Fitting a helical minibinder to a DUF6922 protein

The site on this DUF6922 domain-containing protein, from the Microgenomates group, mixes positively charged arginines and lysine with aromatic and aliphatic side chains. Charged groups need water or polar partners, while greasy ones favor burial, so a binder must satisfy both within a small area.

Target sequence: MIPKRLQGVLWSKRVSKLDKKRDAAYIVHQVLAHGGWQDLGWLIRTYGLGRIKRVFLDNPFRGYRPEKLNFAARILLGLKGFDEGKYGQTQLGRSR

Starting binder, 65 residues: NKKKKIMEEAIEEILDNLYLLKALIEVYIKEVDDPAKKEKGKSIKKHIKEAIEIAEKLLEELAEE

Structure prediction before any mutation:
């Protein structure tokens, strides 16, 4: 069961209608890009780092701010080489 | 029963945090070169894994009450 508190992170669909297997790419990316500390813990407990890494690499997503991408990919997932341009927002997007 | 649900949610929160801490100590162990520090990291990871096992059992017990 996906925690109700994640509704604010998983905003495209009601949590009760999400499926952990079917919607894994959406859930992984939304939590990595927008989740807090506890949400990241839930993600790791639910999928395991191995599955999260495979989903992240197999399903590029352009929703990451640079600091979030760095933490998620480099620190948490331990990735050294990947096509960062497929994950980061454009230079015309919000920059901080 | 509100109290029971509050206690279950507290243990689930602890579990979520323990899983994140386990992931972070694994990064430390991978990156550190000093064998002594690497062994301390492995000891930390072992204790986190034991806490997870206990917390999961406690959560099962709370759910059955």
């Amino acid at each position: 069961m996906i925690p109700k508190r994640l509704q604010g992170v998983l905003w495209s669909k009601r949590v009760s209608k999400l499926d952990k297997k079917r919607d894994a790419a959406y859930i992984v990316h939304q939590v990595l890009a927008h989740g807090g500390w506890q949400d990241l813990g839930w993600l790791i407990r639910t999928y395991g780092l191995g599955r999260i890494k495979r989903v992240f690499l197999d399903n590029p997503f352009r929703g990451y701010r640079p600091e979030k991408l760095n933490f998620a990919a480099r620190i948490l997932l331990g990735l050294k080489g990947f096509d960062e341009g497929k994950y980061g927002q454009t230079q015309l997007g919000r920059s901080r | 029963n509100k109290k029971k649900k509050i206690m279950e949610e507290a243990i689930e929160e602890i579990l979520d945090n323990l899983y994140l801490l386990k992931a972070l100590i694994e990064v430390y162990i991978k990156e550190v070169d000093d064998p002594a520090k690497k062994e301390k990291g492995k000891s930390i990871k072992k204790h986190i894994k034991e806490a997870i096992e206990i917390a999961e059992k406690l959560l099962e017990e709370l759910a059955e009450e």

All structures here, and all gains, losses and ties, are estimated by computation rather than measured. Each candidate carries mutations in the binder and is compared with the template, the best design up to that point.

1. Binder E13 rests against target Q38, and binder L15 against target R45. What does E13→A + L15→I do? The candidate ranks higher and becomes the template. A13 and I15 keep the same partners, so the contacts do not explain the gain, and neither mutation can be credited alone.

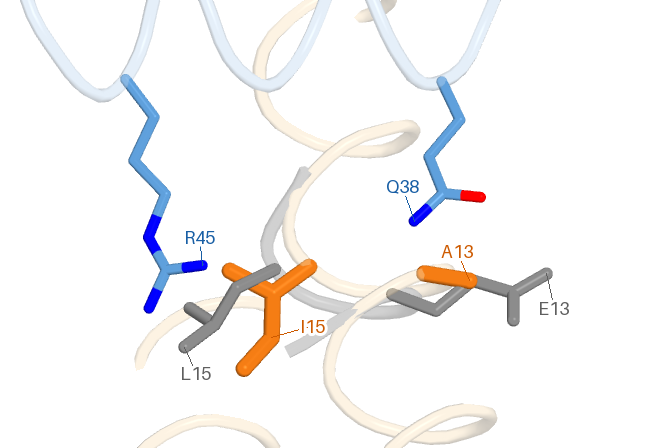
E13→A + L15→I beside target Q38 and R45, with old side chains in gray, new ones in orange and target residues in blue. Dashes in these pictures mark polar contacts in a single prediction; only those that persist from model to model count as bonds in the text.

2. Binder I15 lies against target R45. Binder D16 forms salt bridges with the target's R5 and R45, hydrogen-bonds to its Q38, and fits against Q38, G41 and W42. How does I15→E + D16→H fare? It ranks far lower, and no reliable binding arrangement emerges. Histidine lacks aspartate's negative charge, and glutamate next door apparently cannot compensate, though either mutation could be harmful.

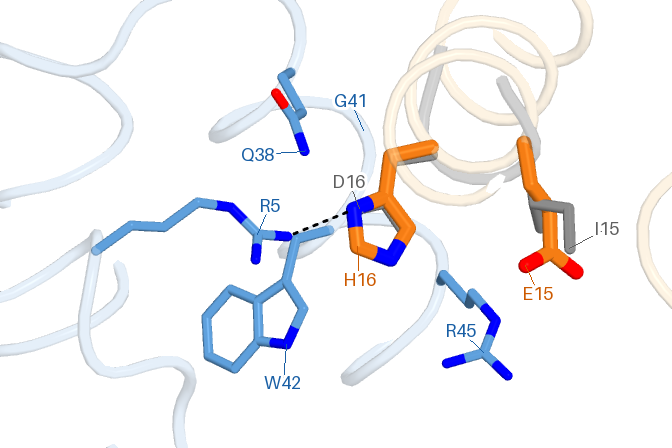
I15→E + D16→H with target R5, Q38, G41, W42 and R45.

3. Binder E31 only grazes target K80. Does E31→Q change anything? The candidate ranks about the same, and the template stays. Q31 has no lasting contact with the target, and the lost charge seems to matter little here.

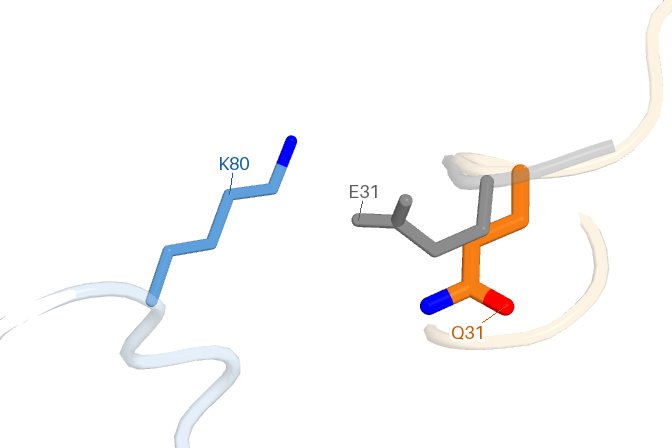
E31→Q with target K80.

4. Binder D16 pairs with the target's two arginines, while binder L24 leans on target F71. What follows from D16→W + L24→Y? The pair is predicted to destabilize the complex severely, leaving the binder's placement uncertain. Tryptophan cannot form the salt bridges and probably crowds the surface around target G41. The larger tyrosine may add to the problem.

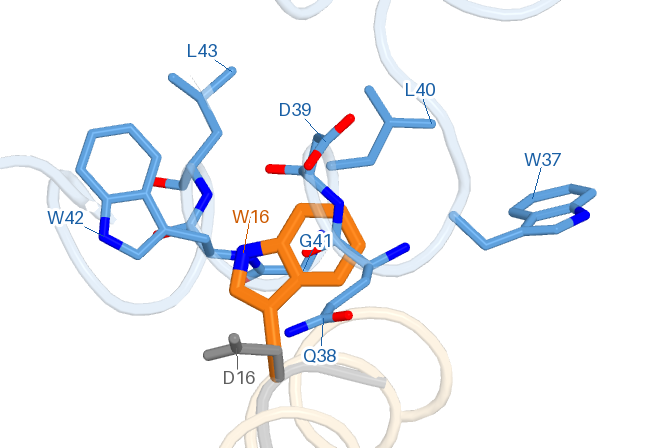
D16→W, overlaid on the earlier design's pose, with target W37, Q38, L40, G41 and W42.

5. Binder A13 touches target Q38, and binder L24 touches target F71. How does A13→H + L24→F compare? It ranks far worse, with no dependable model of the complex. Both mutations introduce rings that may fit poorly, but their effects cannot be separated.

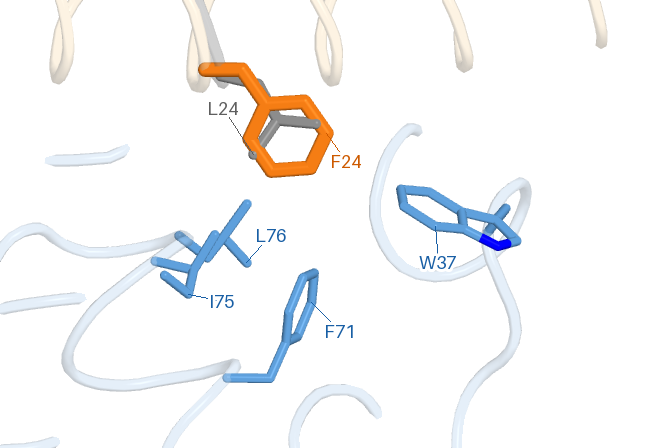
L24→F with target W37, F71, I75 and L76.

6. Binder A23 sits against target L49. What is the effect of A23→E? The candidate is predicted to bind worse. E23 reaches target I44 as well as L49, but this puts a larger, charged side chain against hydrocarbon. The cost of crowding or shedding water likely outweighs the added contact.

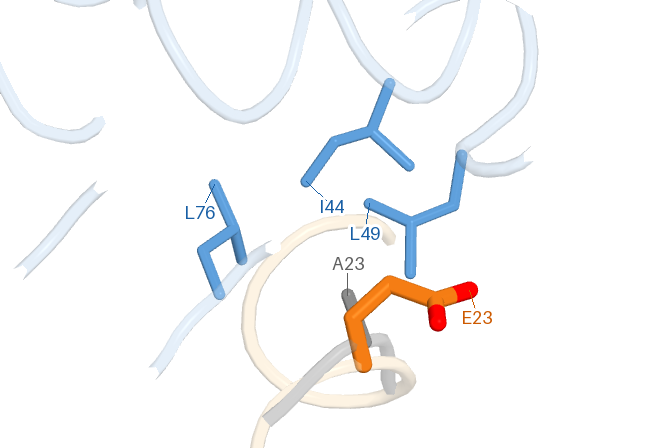
A23→E with target I44, L49 and L76.

7. Binder D16 bridges target R5 and R45, and binder Y19 lies along that same R45. Where does D16→L + Y19→Q rank? Far below the template, and the binder finds no convincing position. Leucine is near aspartate in size but offers the arginines no polar partner, while glutamine gives up the tyrosine's broad ring. Either loss could contribute.

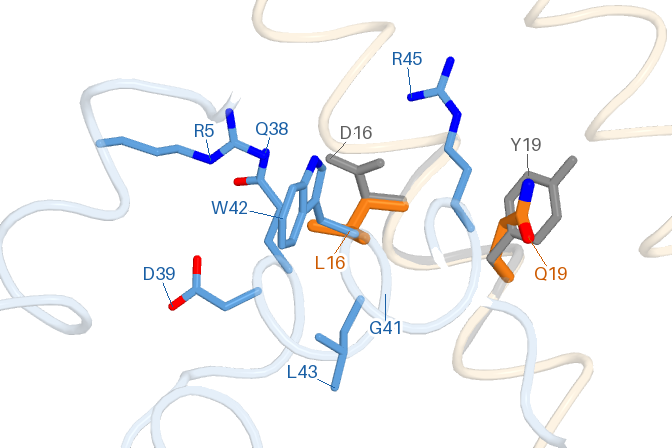
D16→L + Y19→Q, overlaid on the earlier design's pose, with target R5, Q38, G41, W42 and R45.

8. Binder D16 holds its salt bridges to target R5 and R45, and binder E31 brushes target K80. What happens with D16→Q + E31→K? The candidate is predicted to bind much worse, and its docking is unresolved. Glutamine is polar, but neutral and longer than aspartate. Position 16 is the likelier cause, given how little position 31 touches.

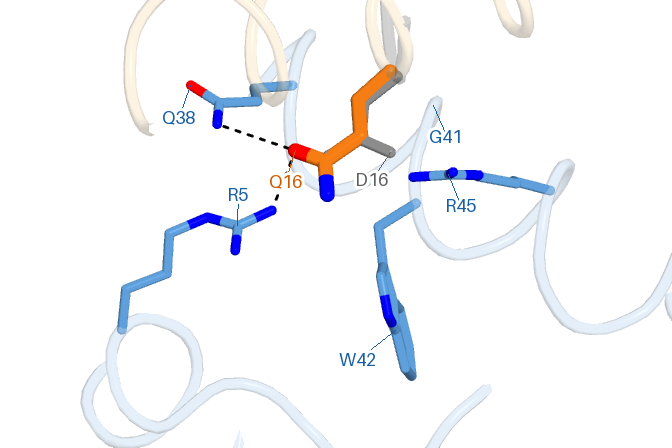
D16→Q with target R5, Q38, G41, W42 and R45.

9. From the same contacts, binder D16 with the target's arginines and binder E31 faintly with target K80, how does D16→N + E31→Q turn out? It ranks lower. N16 still nestles against target Q38, G41 and W42 and hydrogen-bonds to R45, but the salt bridges are gone. Q31 makes no stable contact. Since E31→Q alone is neutral, the drop points to position 16, where aspartate's shape appears insufficient without its charge.

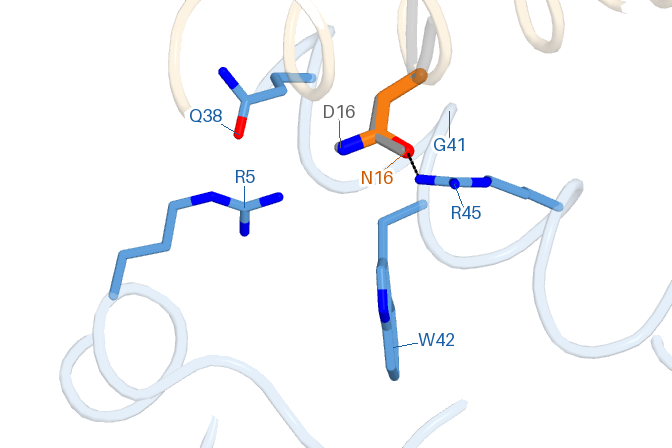
D16→N with target R5, Q38, G41, W42 and R45.

10. Binder A13 meets target Q38, and binder N17 skims target W37 and Q38. What comes of A13→L + N17→K? The candidate ranks much lower and yields no trustworthy arrangement. Lysine adds positive charge to a helix facing an already positive site, and leucine may fit awkwardly, but there are no contacts to settle the cause.

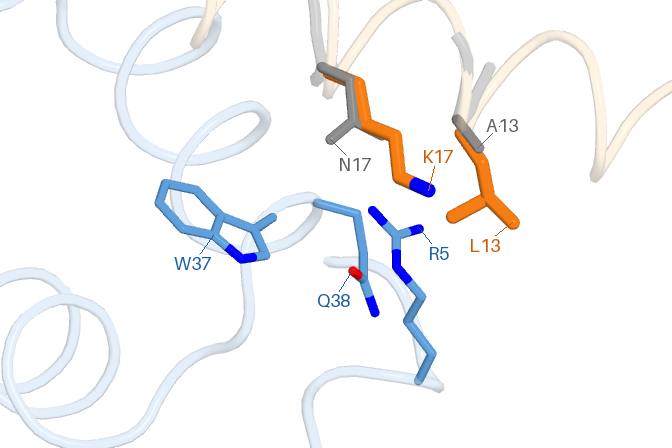
A13→L + N17→K with target R5, W37 and Q38.

11. Binder K57, on the second helix, has no consistent contact with the target. What does K57→E do? The ranking is essentially unchanged, so the template is kept. E57 also stays clear of the target, which probably explains why the charge reversal goes unnoticed.

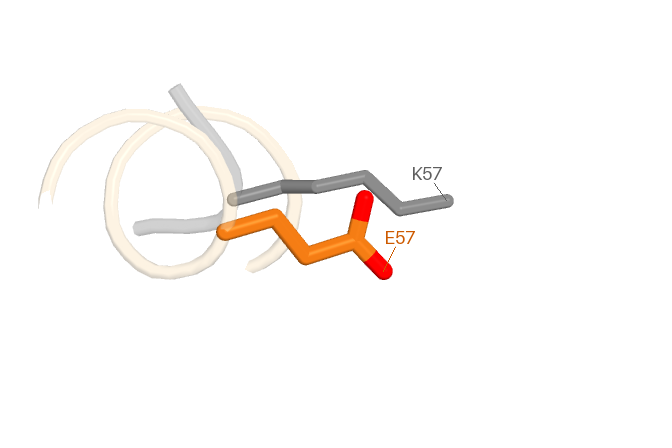
K57→E, with no target residue near enough to draw.

12. Binder E12 makes only glancing contact with target Q38 and R45. How does E12→N perform? It is predicted to stabilize the complex and becomes the template. N12 hydrogen-bonds to target R45, with backbone bonding involved too. A short, neutral amide in the right place seems more useful than an acid that forms no salt bridge.

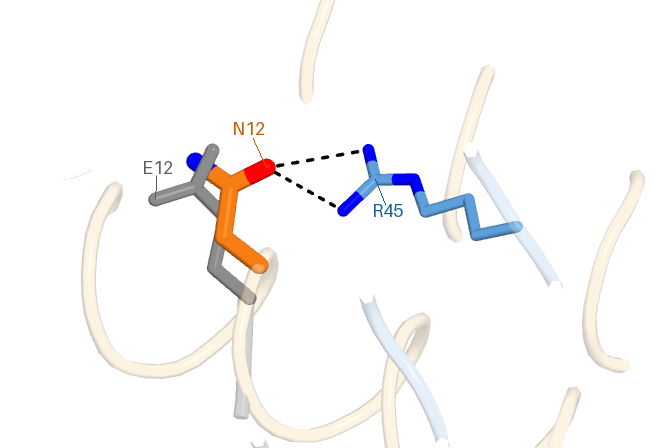
E12→N with target R45.

13. Binder N17 lightly touches target W37 and Q38, as binder V27 does target I75 and L76. What results from N17→Y + V27→Q? The candidate ranks better, and both mutations are carried forward. Y17 now packs against target W37 and Q38, while Q27 loosely borders target L49 and I75 through G78. The ring's firmer contact is a plausible source of the gain, although it is not tested alone.

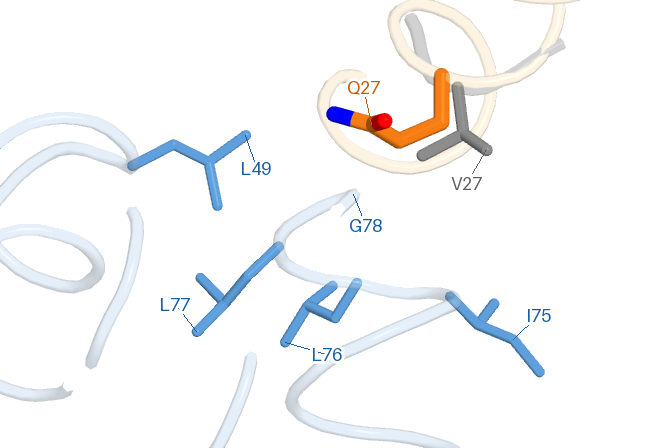
V27→Q with target L49, I75, L76, L77 and G78.

14. Binder N12 hydrogen-bonds to target R45, and binder Y17 covers part of target W37 and Q38. What about N12→E + Y17→N? It ranks worse. The restored residues make only faint contacts, E12 with target R5, Q38 and R45, and N17 with target W37 and Q38. Binder Y19 also loses touch with target I44. This supports the value of N12 and Y17 together without revealing each one's share.

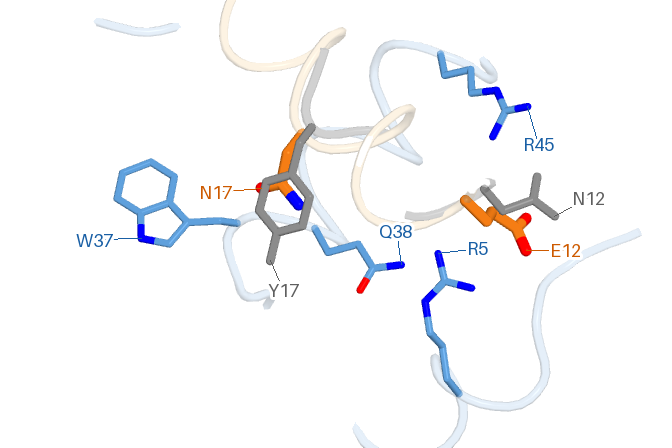
N12→E + Y17→N with target R5, W37, Q38 and R45.

15. Binder D16 remains paired with target R5 and R45, and binder Y19 rests on target I44 and R45. How does D16→R + Y19→L affect the complex? It is predicted to destabilize it greatly, and no clear binding mode remains. An arginine facing two others would be expected to repel them, and leucine may cover less surface than tyrosine.

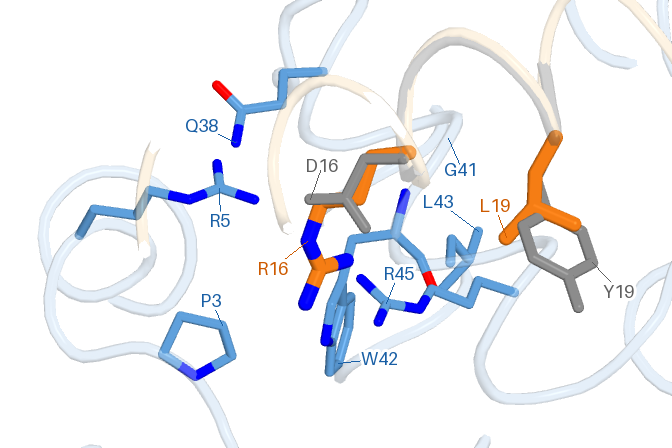
D16→R + Y19→L, overlaid on the earlier design's pose, with target R5, Q38, G41, W42 and R45.

16. In this template, binder L24 grazes target I75 and L76, and binder E31 forms a salt bridge with target K80. What does L24→I + E31→K bring? The candidate ranks about level and is not adopted. I24 just reaches target L76, and K31 just reaches target R74. The salt bridge disappears, but so does a close approach of like charges between binder K30 and target K53. These effects may offset each other, or both may be minor.

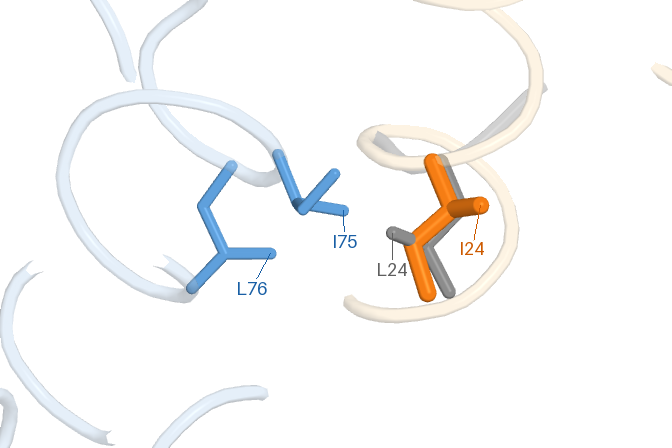
L24→I with target I75 and L76.

17. Binder A23 now contacts target I44 and L49. How does A23→W fare? It is predicted to bind far worse. W23 touches target I44, L49, I75 and L76, so the broader contact brings no net benefit. With both charged glutamate and hydrophobic tryptophan ranking below alanine, limited room is the simplest inference.

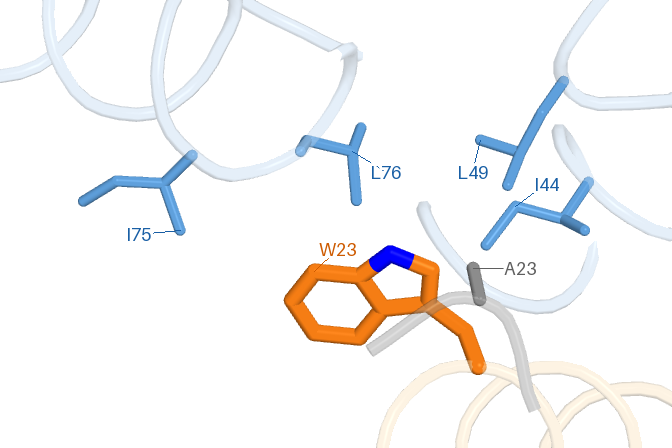
A23→W with target I44, L49, I75 and L76.

18. Binder Q27 loosely borders target L49 and I75 through G78, while binder E39, on the second helix, has no regular target partner. What does Q27→T + E39→S do? The candidate ranks higher and replaces the template. T27 packs against target I75 and hydrogen-bonds to its backbone. Binder K30 gains a hydrogen bond to the backbone of target G78, while binder E31 loses its salt bridge to target K80. Threonine's methyl and hydroxyl plausibly suit this mixed surface. S39 stays off the target, though an indirect contribution cannot be excluded.

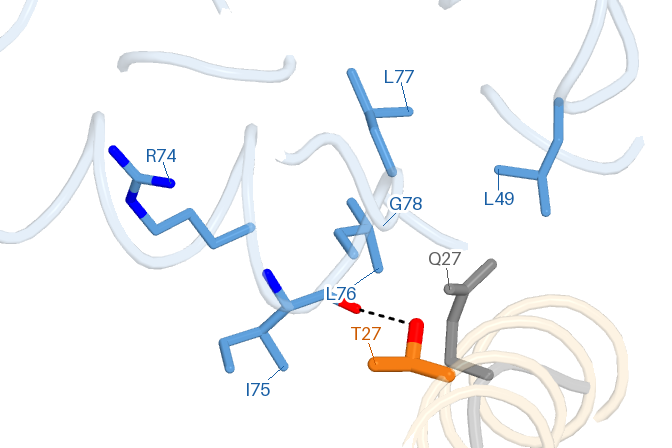
Q27→T with target L49, R74, I75, L76 and G78.

That candidate is the best overall and ranks far above the start, with a confidently predicted interface. It carries E12→N + E13→A + L15→I + N17→Y + V27→T + E39→S.

Final binder: NKKKKIMEEAINAIIDYLYLLKALIETYIKEVDDPAKKSKGKSIKKHIKEAIEIAEKLLEELAEE

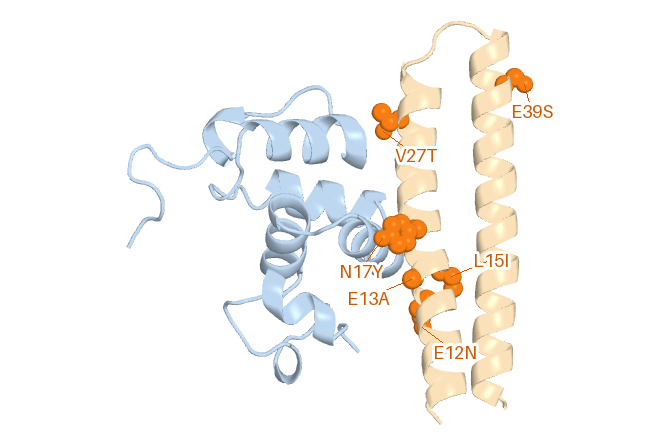
The whole final complex, with the target in pale blue, the binder in pale orange and side chains that differ from the start as orange spheres.

The predictions favor a binder whose first helix carries the interface, with aspartate at position 16 facing target R5 and R45. Every candidate replacing it ranks lower, although each also carries a second mutation. Around it, they favor a short hydrogen-bonding amide at 12, and isoleucine at 15 and tyrosine at 19 against target R45. Alanine at 13 meets target Q38, while tyrosine at 17 and leucine at 20 pack against target W37.

Farther along, the predictions favor a small residue at 23 against target L49 and an aliphatic one at 24 near target F71. Threonine at 27 and lysine at 30 bond to the target backbone at I75 and G78. Charge at binder positions 31 and 57 appears to matter little.

The clearest things to avoid are losing the negative charge at 16 and enlarging 23. Aromatic rings at 24, histidine or leucine at 13, glutamate at 15, lysine at 17 and replacements for Y19 are also suspect, but only on the evidence of paired mutations.